The target is a DUF1330 domain-containing protein from Pseudomonadota, and the sequence shown may be just one domain of it. The site is a patch where a helical stretch lies beside strands and loops, and the binder is a nanobody.

Target sequence: MSKGYWIVRVSVTNPEGYPAYLQAAKPAFEKYGAHFVVRGGQYECMEGTARERNVVVEFADLATANACYQSPEYQAAKAVRQRHAEADFVIIEGA

Starting nanobody: QVQLVESGGRLVQTGGSLRLSCAASGDLSGVFMLGWFRQAPGKEREFVAAIWVASTTTYYADSVAGRFTISRDNAKNTVALQMNSLKPEDTAIYYCAAYVDDLSTTKFIYWGQGTQVTVSS

Predicted starting complex, target first:
Amino acid sequence: MSKGYWIVRVSVTNPEGYPAYLQAAKPAFEKYGAHFVVRGGQYECMEGTARERNVVVEFADLATANACYQSPEYQAAKAVRQRHAEADFVIIEGA
Amino acid sequence: QVQLVESGGRLVQTGGSLRLSCAASGDLSGVFMLGWFRQAPGKEREFVAAIWVASTTTYYADSVAGRFTISRDNAKNTVALQMNSLKPEDTAIYYCAAYVDDLSTTKFIYWGQGTQVTVSS
């Protein structure tokens, strides 16, 4: 069964509040077995535009990736994130 | 663990300049932003400035924009705050901060012990 992925590109708009999102999201990642493949590492924008923080999260399958996003735990964290950051957020099936 | 050590705080006159420095050490692999906060007597700790580790993007509180400049030296793992046109209301303890996000952390921001800046009239 193919893995499921979050591909998320983030610009923090309020550095003061962003840590609260990280704290709030942790229970969802633990519950759904999130495995961070990319977590804000060094990057180079080769074409187009890039945001400052780039994250790739691997889940057991697409259904699990979607369930994590839709969970009450993550939706609460999302509300915090949206006050302090802008994001392009894609959930996608792996190869 | 991230360890942060600030230096450079002292007494200066209104209109003067001062440069603070912060040395970061320990496991820095999860650090994605570095910054400065301050706490004046009787007030809550407030944001001053931040800089991304992986880019050149910086942030400033409105109260310091145009007067303060944050910078970093990756070779020395240091972050600095250049403070110009200092005012009495800039008097505070200045804290270096590291924003951390890794798999094992239960703490997403680390603080230094602080360095005192006093601006006399």

The structures are computed, and the effect of each change is judged from how a model rates the interface, so nothing here is measured. Numbering runs sequentially along each chain and follows no antibody scheme.

On the target, the helical part of the site includes P15, E16, Y18, P19, L22, Q23 and K26. Strands supply V12, F36, R39 and R53, and loops supply T13, G40 to Y43, and E52. Each round alters the nanobody and compares it with the running best, initially the starting sequence.

Round 1. What does D to N at position 101, in CDR3, do?

Result: Predicted affinity falls. The binder's D101 forms salt bridges with the target's R39 and R53 and packs against its L22. Asparagine still hydrogen bonds to both arginines, but gives up the salt bridges and the L22 contact. Since the two side chains are similar in size, the missing negative charge is the likely cause. The change is dropped.

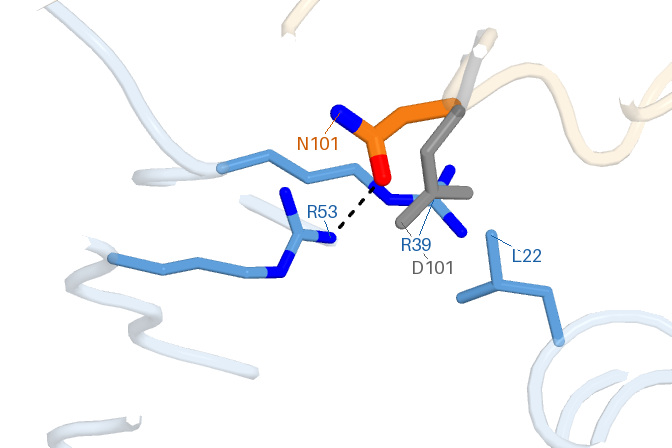
D to N at position 101 near L22, R39 and R53, with the old side chain gray, the new one orange and target residues blue. Throughout, dashed lines are the polar contacts of just the one model drawn; the text counts only contacts that most of the models share.

Round 2. What follows from S to A at position 55 in CDR2, together with T to D at position 106 in CDR3?

Result: Computed binding goes up. Serine only grazes the target's Y43 and E52, while alanine settles against E52. Threonine lies at the fringe of the target's Q23 and K26, while aspartate makes a salt bridge with K26, and the binder's L103 now rests on that lysine too. Closer packing and a new charge pair could each help. Both changes enter the running best.

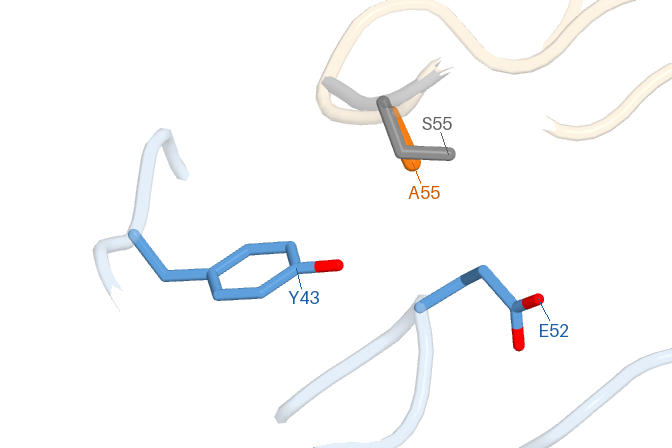
S to A at position 55, with the target's Y43 and E52.

Round 3. How does T to L at position 57, in CDR2, fare?

Result: The modelled interaction gets weaker. Threonine both packs against the target's E52 and hydrogen bonds to it. Leucine keeps the packing but has no hydroxyl to offer the carboxylate, which probably accounts for the decline. The binder's A50 also loses touch with the target's P15. T57 stays.

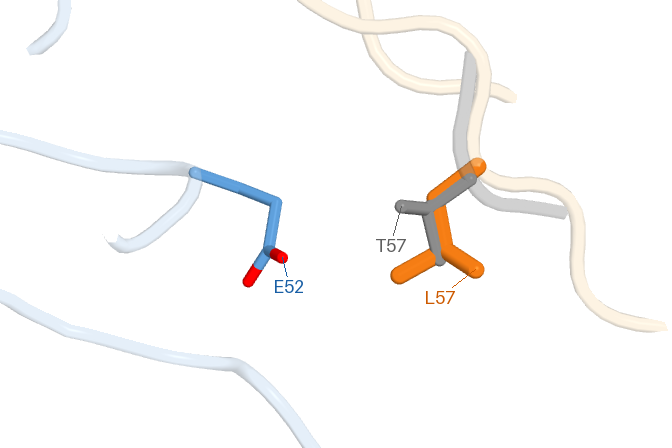
T to L at position 57, beside the target's E52.

Round 4. What happens in CDR2 with A to D at position 55 and Y to E at position 59?

Result: The design is far less likely to bind, by the model. Beforehand, the binder's Y59 hydrogen bonds to the backbone of the target's V12 and covers V12 and P15, while its A55 touches the target's E52. Afterwards the model cannot place the nanobody reliably, so there are no new contacts to read. An acid beside E52 and a charge on a nonpolar patch are both plausible liabilities. Neither change is kept.

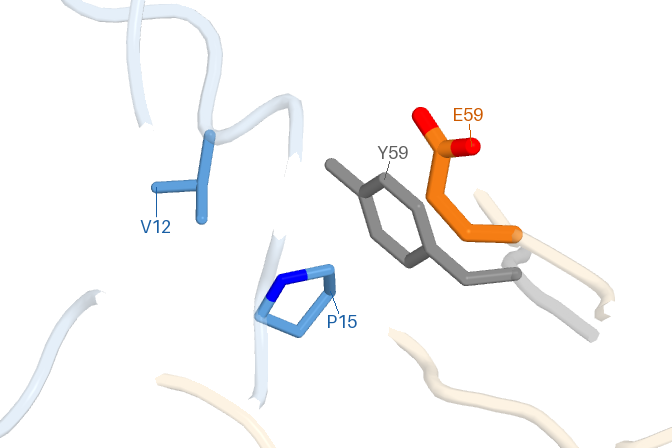
Y to E at position 59, with the target's V12 and P15.

Round 5. What comes of Y to I at position 99 and F to L at position 108, both in CDR3?

Result: Predicted affinity decreases sharply. The binder's Y99 lies on the target's P15 and P19 and hydrogen bonds to the P15 backbone, but isoleucine reaches only P19. At position 108, leucine keeps the target's L22 and Q23 and trades K26 for P19. Nearby, the binder's F32 leaves the target's R53, and its L103 loses a backbone hydrogen bond to K26. Flat rings may cover this helix better than branched chains, though the two changes cannot be judged separately. Both are discarded.

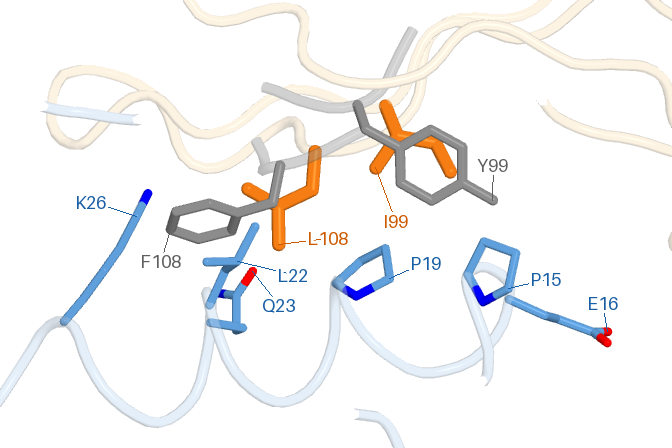
F to L at position 108 and Y to I at position 99, with the target's P15, P19, L22, Q23 and K26.

Round 6. What is the effect of F to L at position 32, in CDR1?

Result: Computed binding goes down. Phenylalanine spans the target's Y18, L22 and R53, whereas leucine touches only Y18. The binder's V53 gains a backbone hydrogen bond to the target's Q42, but its F108 slips off K26. The smaller side chain seems to leave this hydrophobic spot underfilled, and the running best is unchanged.

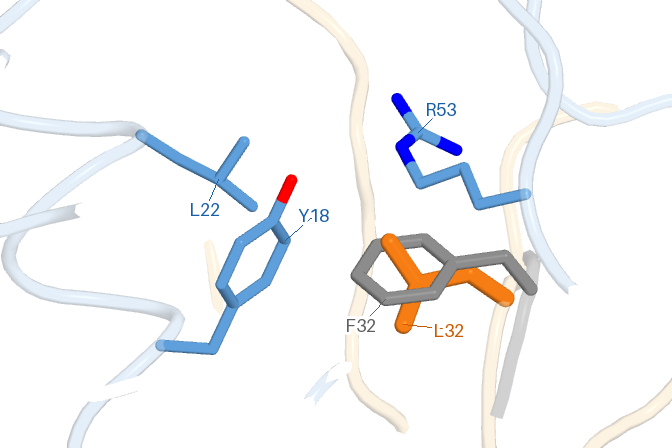
F to L at position 32, with the target's Y18, L22 and R53.

Round 7. How does the model respond to A to Y at position 55 in CDR2, plus S to E at position 104 in CDR3?

Result: Predicted affinity falls. Tyrosine touches the target's E52 just as alanine does, and glutamate, like serine, only brushes the target's K26, forming no salt bridge. Meanwhile the binder's F32, A54 and T57 lose their packing on the target's R53, Y43 and E52, respectively. The bulky ring may push CDR2 out of place, but it is not tested alone. The pair is set aside.

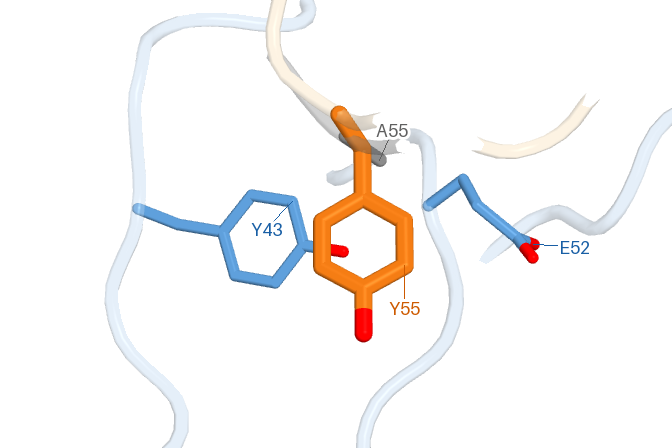
A to Y at position 55, near the target's Y43 and E52.

Round 8. What about F to Y at position 32 in CDR1 and F to Y at position 108 in CDR3?

Result: The modelled interaction gets stronger. Both rings keep their core contacts, position 32 with the target's Y18 and L22, and position 108 with its L22 and Q23. They let go of R53 and K26, respectively. The binder's I109 picks up the target's P19, while its L103 leaves F29. Neither new hydroxyl shows a hydrogen bond to the target, so the contacts do not clearly explain the gain. Both tyrosines are carried forward.

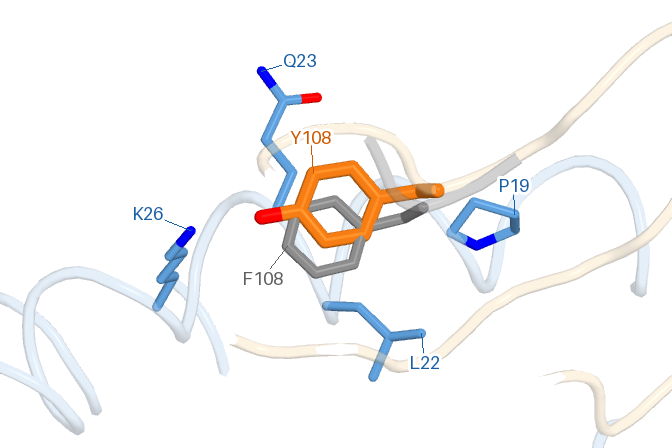
F to Y at position 108, with the target's P19, L22, Q23 and K26.

Round 9. What do M to K at position 33 in CDR1 and W to N at position 52 in CDR2 bring?

Result: Computed binding drops steeply. In the running best, the binder's M33 sits on the target's P15, and its W52 lies across V12, E52 and R53. With the replacements, the model finds no dependable arrangement for the complex. Swapping two large hydrophobic side chains for polar ones probably removes important packing, though either could be responsible. Both are left behind.

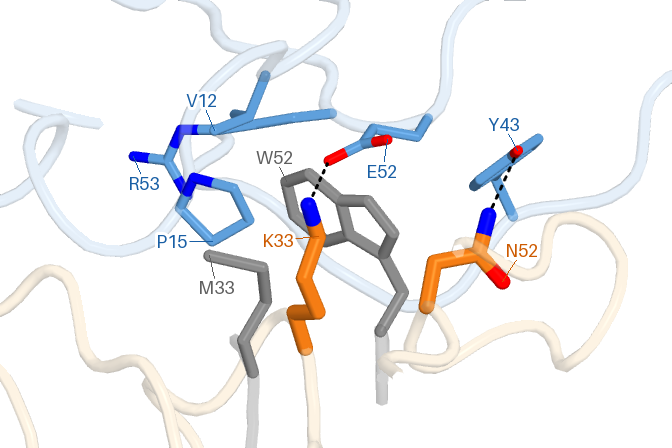
W to N at position 52 and M to K at position 33, with the target's V12, P15, E52 and R53.

Round 10. And W to K at position 52 on its own?

Result: Predicted affinity falls a long way. Lysine makes a salt bridge with the target's E52 but abandons V12 and R53. The binder's A55 packing and T57 hydrogen bond to E52 disappear, as does its Y99 hydrogen bond to P15, although its L103 regains the target's F29. One charge pair apparently cannot replace a broad ring that may also brace its neighbours. W52 remains.

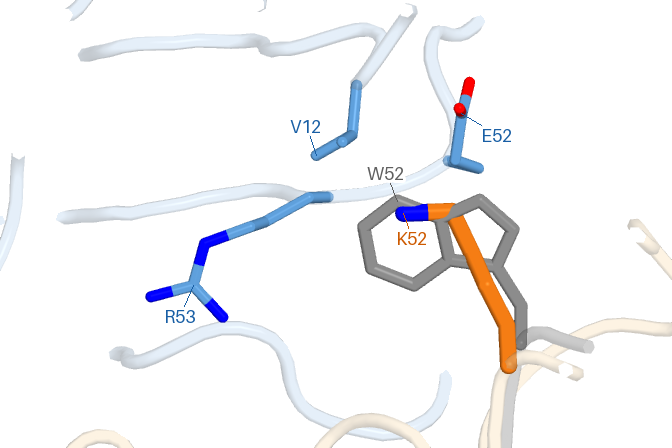
W to K at position 52, with the target's V12, E52 and R53.

Round 11. What does G to K at position 30, in CDR1, do?

Result: Predicted affinity holds about level. Neither glycine nor lysine makes lasting contact with the target, which probably explains why the added length and charge matter so little. The running best keeps glycine.

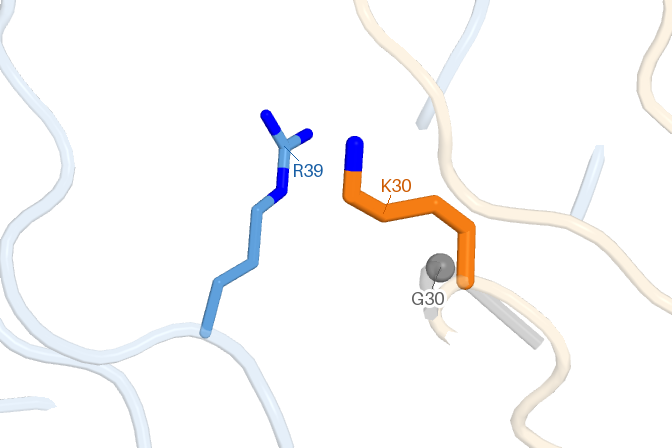
G to K at position 30, shown with the target's R39.

Round 12. How does Y to W at position 59, in CDR2, turn out?

Result: The modelled interaction gets much weaker. Like tyrosine, tryptophan hydrogen bonds to the backbone of the target's V12 and packs on V12 and P15. Elsewhere, the binder's W52 gains a hydrogen bond to the backbone of the target's E52, its A55 comes off E52, and its Y99 loses the bond to P15. The larger ring may shift the fit, but these differences hardly explain so large a fall. Y59 stays.

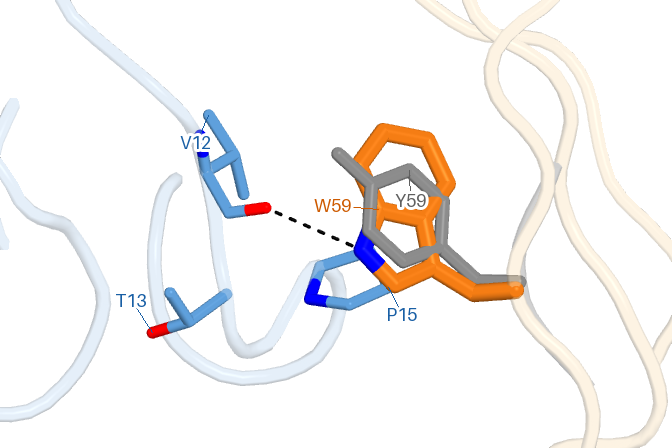
Y to W at position 59, with the target's V12, T13 and P15.

Round 13. What follows from A to Y at position 54, in CDR2?

Result: Predicted affinity rises. Alanine touches the target's Q42 and Y43, and tyrosine keeps both while extending to G41. Glycine leaves its backbone exposed, so this loop likely offers a ring both room and a surface to lie on. Y54 joins the running best.

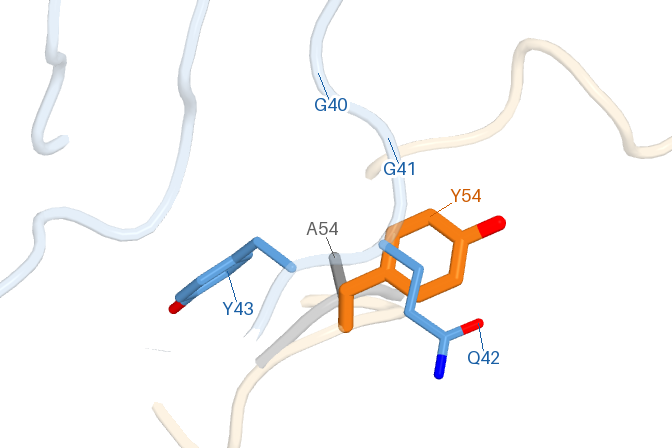
A to Y at position 54, with the target's G40, G41, Q42 and Y43.

Round 14. What happens with Y to F at position 99, in CDR3?

Result: The design is more likely to bind, by the model. Phenylalanine gives up the hydrogen bond to the backbone of the target's P15 but still covers P15 and P19. The binder's M33 now reaches the target's V12, and its framework residue F37 reaches E16. The ring appears to matter more than the hydroxyl, whose removal may let the surfaces sit closer. F99 is kept.

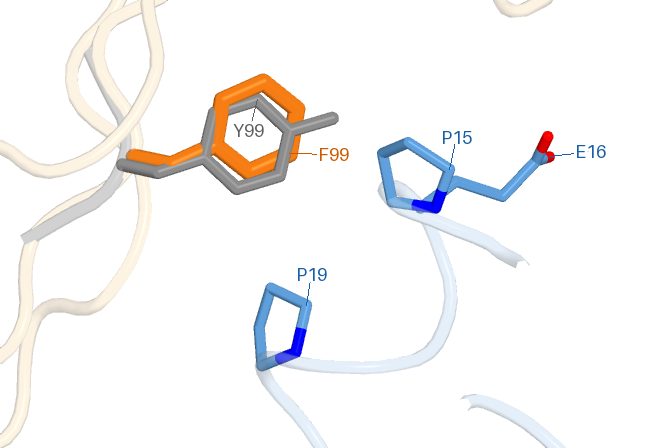
Y to F at position 99, with the target's P15, E16 and P19.

Round 15. What comes of A to G at position 50 in CDR2, with D to G at position 101 in CDR3?

Result: Predicted affinity decreases greatly. Glycine at position 50 loses the target's P15, and glycine at 101 only skims L22, R39 and R53, with both salt bridges gone. The binder's D102 pairs with R39 instead, and its L103 meets the target's F29, but its M33, Y59 and F99 lose V12, T13 and P15, respectively. The lost charge fits round 1, though lost packing and extra flexibility may contribute. Neither glycine is retained.

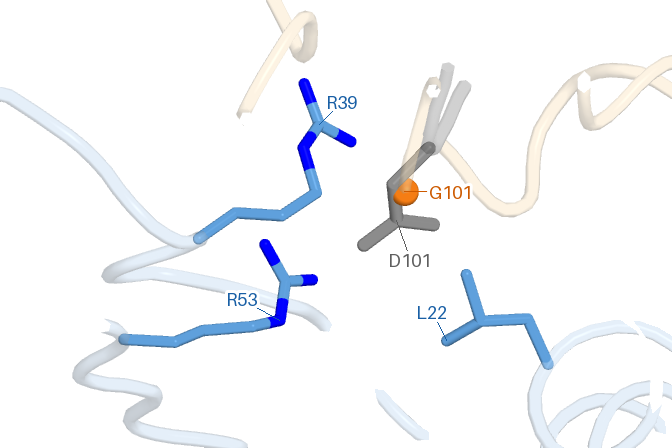
D to G at position 101, with the target's L22, R39 and R53.

Round 16. What is the effect of V to M at position 100, in CDR3?

Result: Computed binding is essentially unchanged. Valine and methionine each make only glancing contact with the target's L22, so the longer side chain seems to find nothing more to hold. Valine stays.

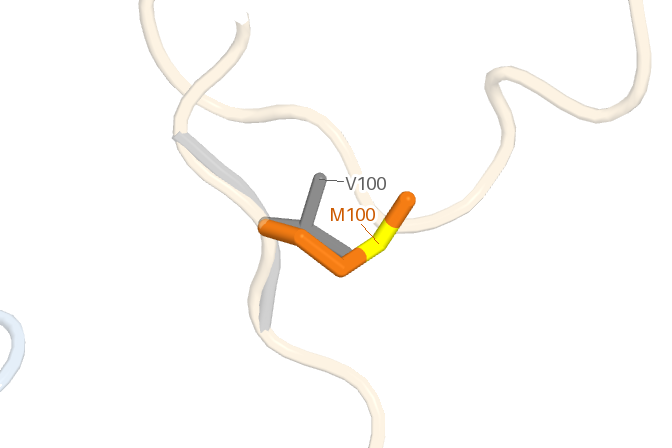
V to M at position 100, with no target residue near enough to be drawn.

The overall best is the design from round 14, which carries Y32, Y54, A55, F99, D106 and Y108. Its predicted affinity is far higher than that of the start, and the model is confident in its interface.

Final nanobody: QVQLVESGGRLVQTGGSLRLSCAASGDLSGVYMLGWFRQAPGKEREFVAAIWVYATTTYYADSVAGRFTISRDNAKNTVALQMNSLKPEDTAIYYCAAFVDDLSTDKYIYWGQGTQVTVSS

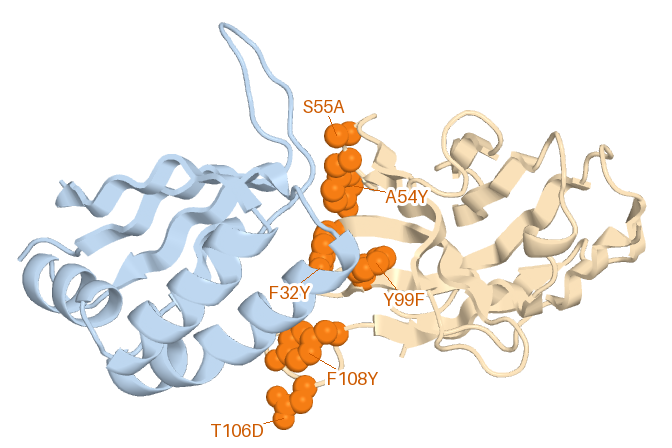
The whole final complex, with the target pale blue, the binder pale orange and side chains that differ from the start as orange spheres.

Against this target, the predictions favor aromatic cover for the nonpolar surfaces. The binder's F99 lies on the target's P15 and P19, and its Y32 and Y108, adopted together, flank L22. In CDR2, the model prefers W52 across the target's V12, E52 and R53, Y59 on V12 and P15, and Y54 along the loop at G41 and Q42.

The predictions also favor well-placed polar partners: an aspartate at binder position 101 for the target's R39 and R53, and a threonine at 57 to hydrogen bond with the target's E52. A small A55 beside E52 and an acidic D106 facing the target's K26 help as a pair.

The model argues against removing the charge at binder position 101, putting leucine at 32 or 57, and using lysine at 52 or tryptophan at 59. Acid or bulk at 55, glutamate at 59, lysine at 33, glycine at 50 and branched chains at 99 and 108 also look unfavorable, though each is seen only alongside another change. Positions 30 and 100 have little hold on the target, and the changes tried there make little predicted difference.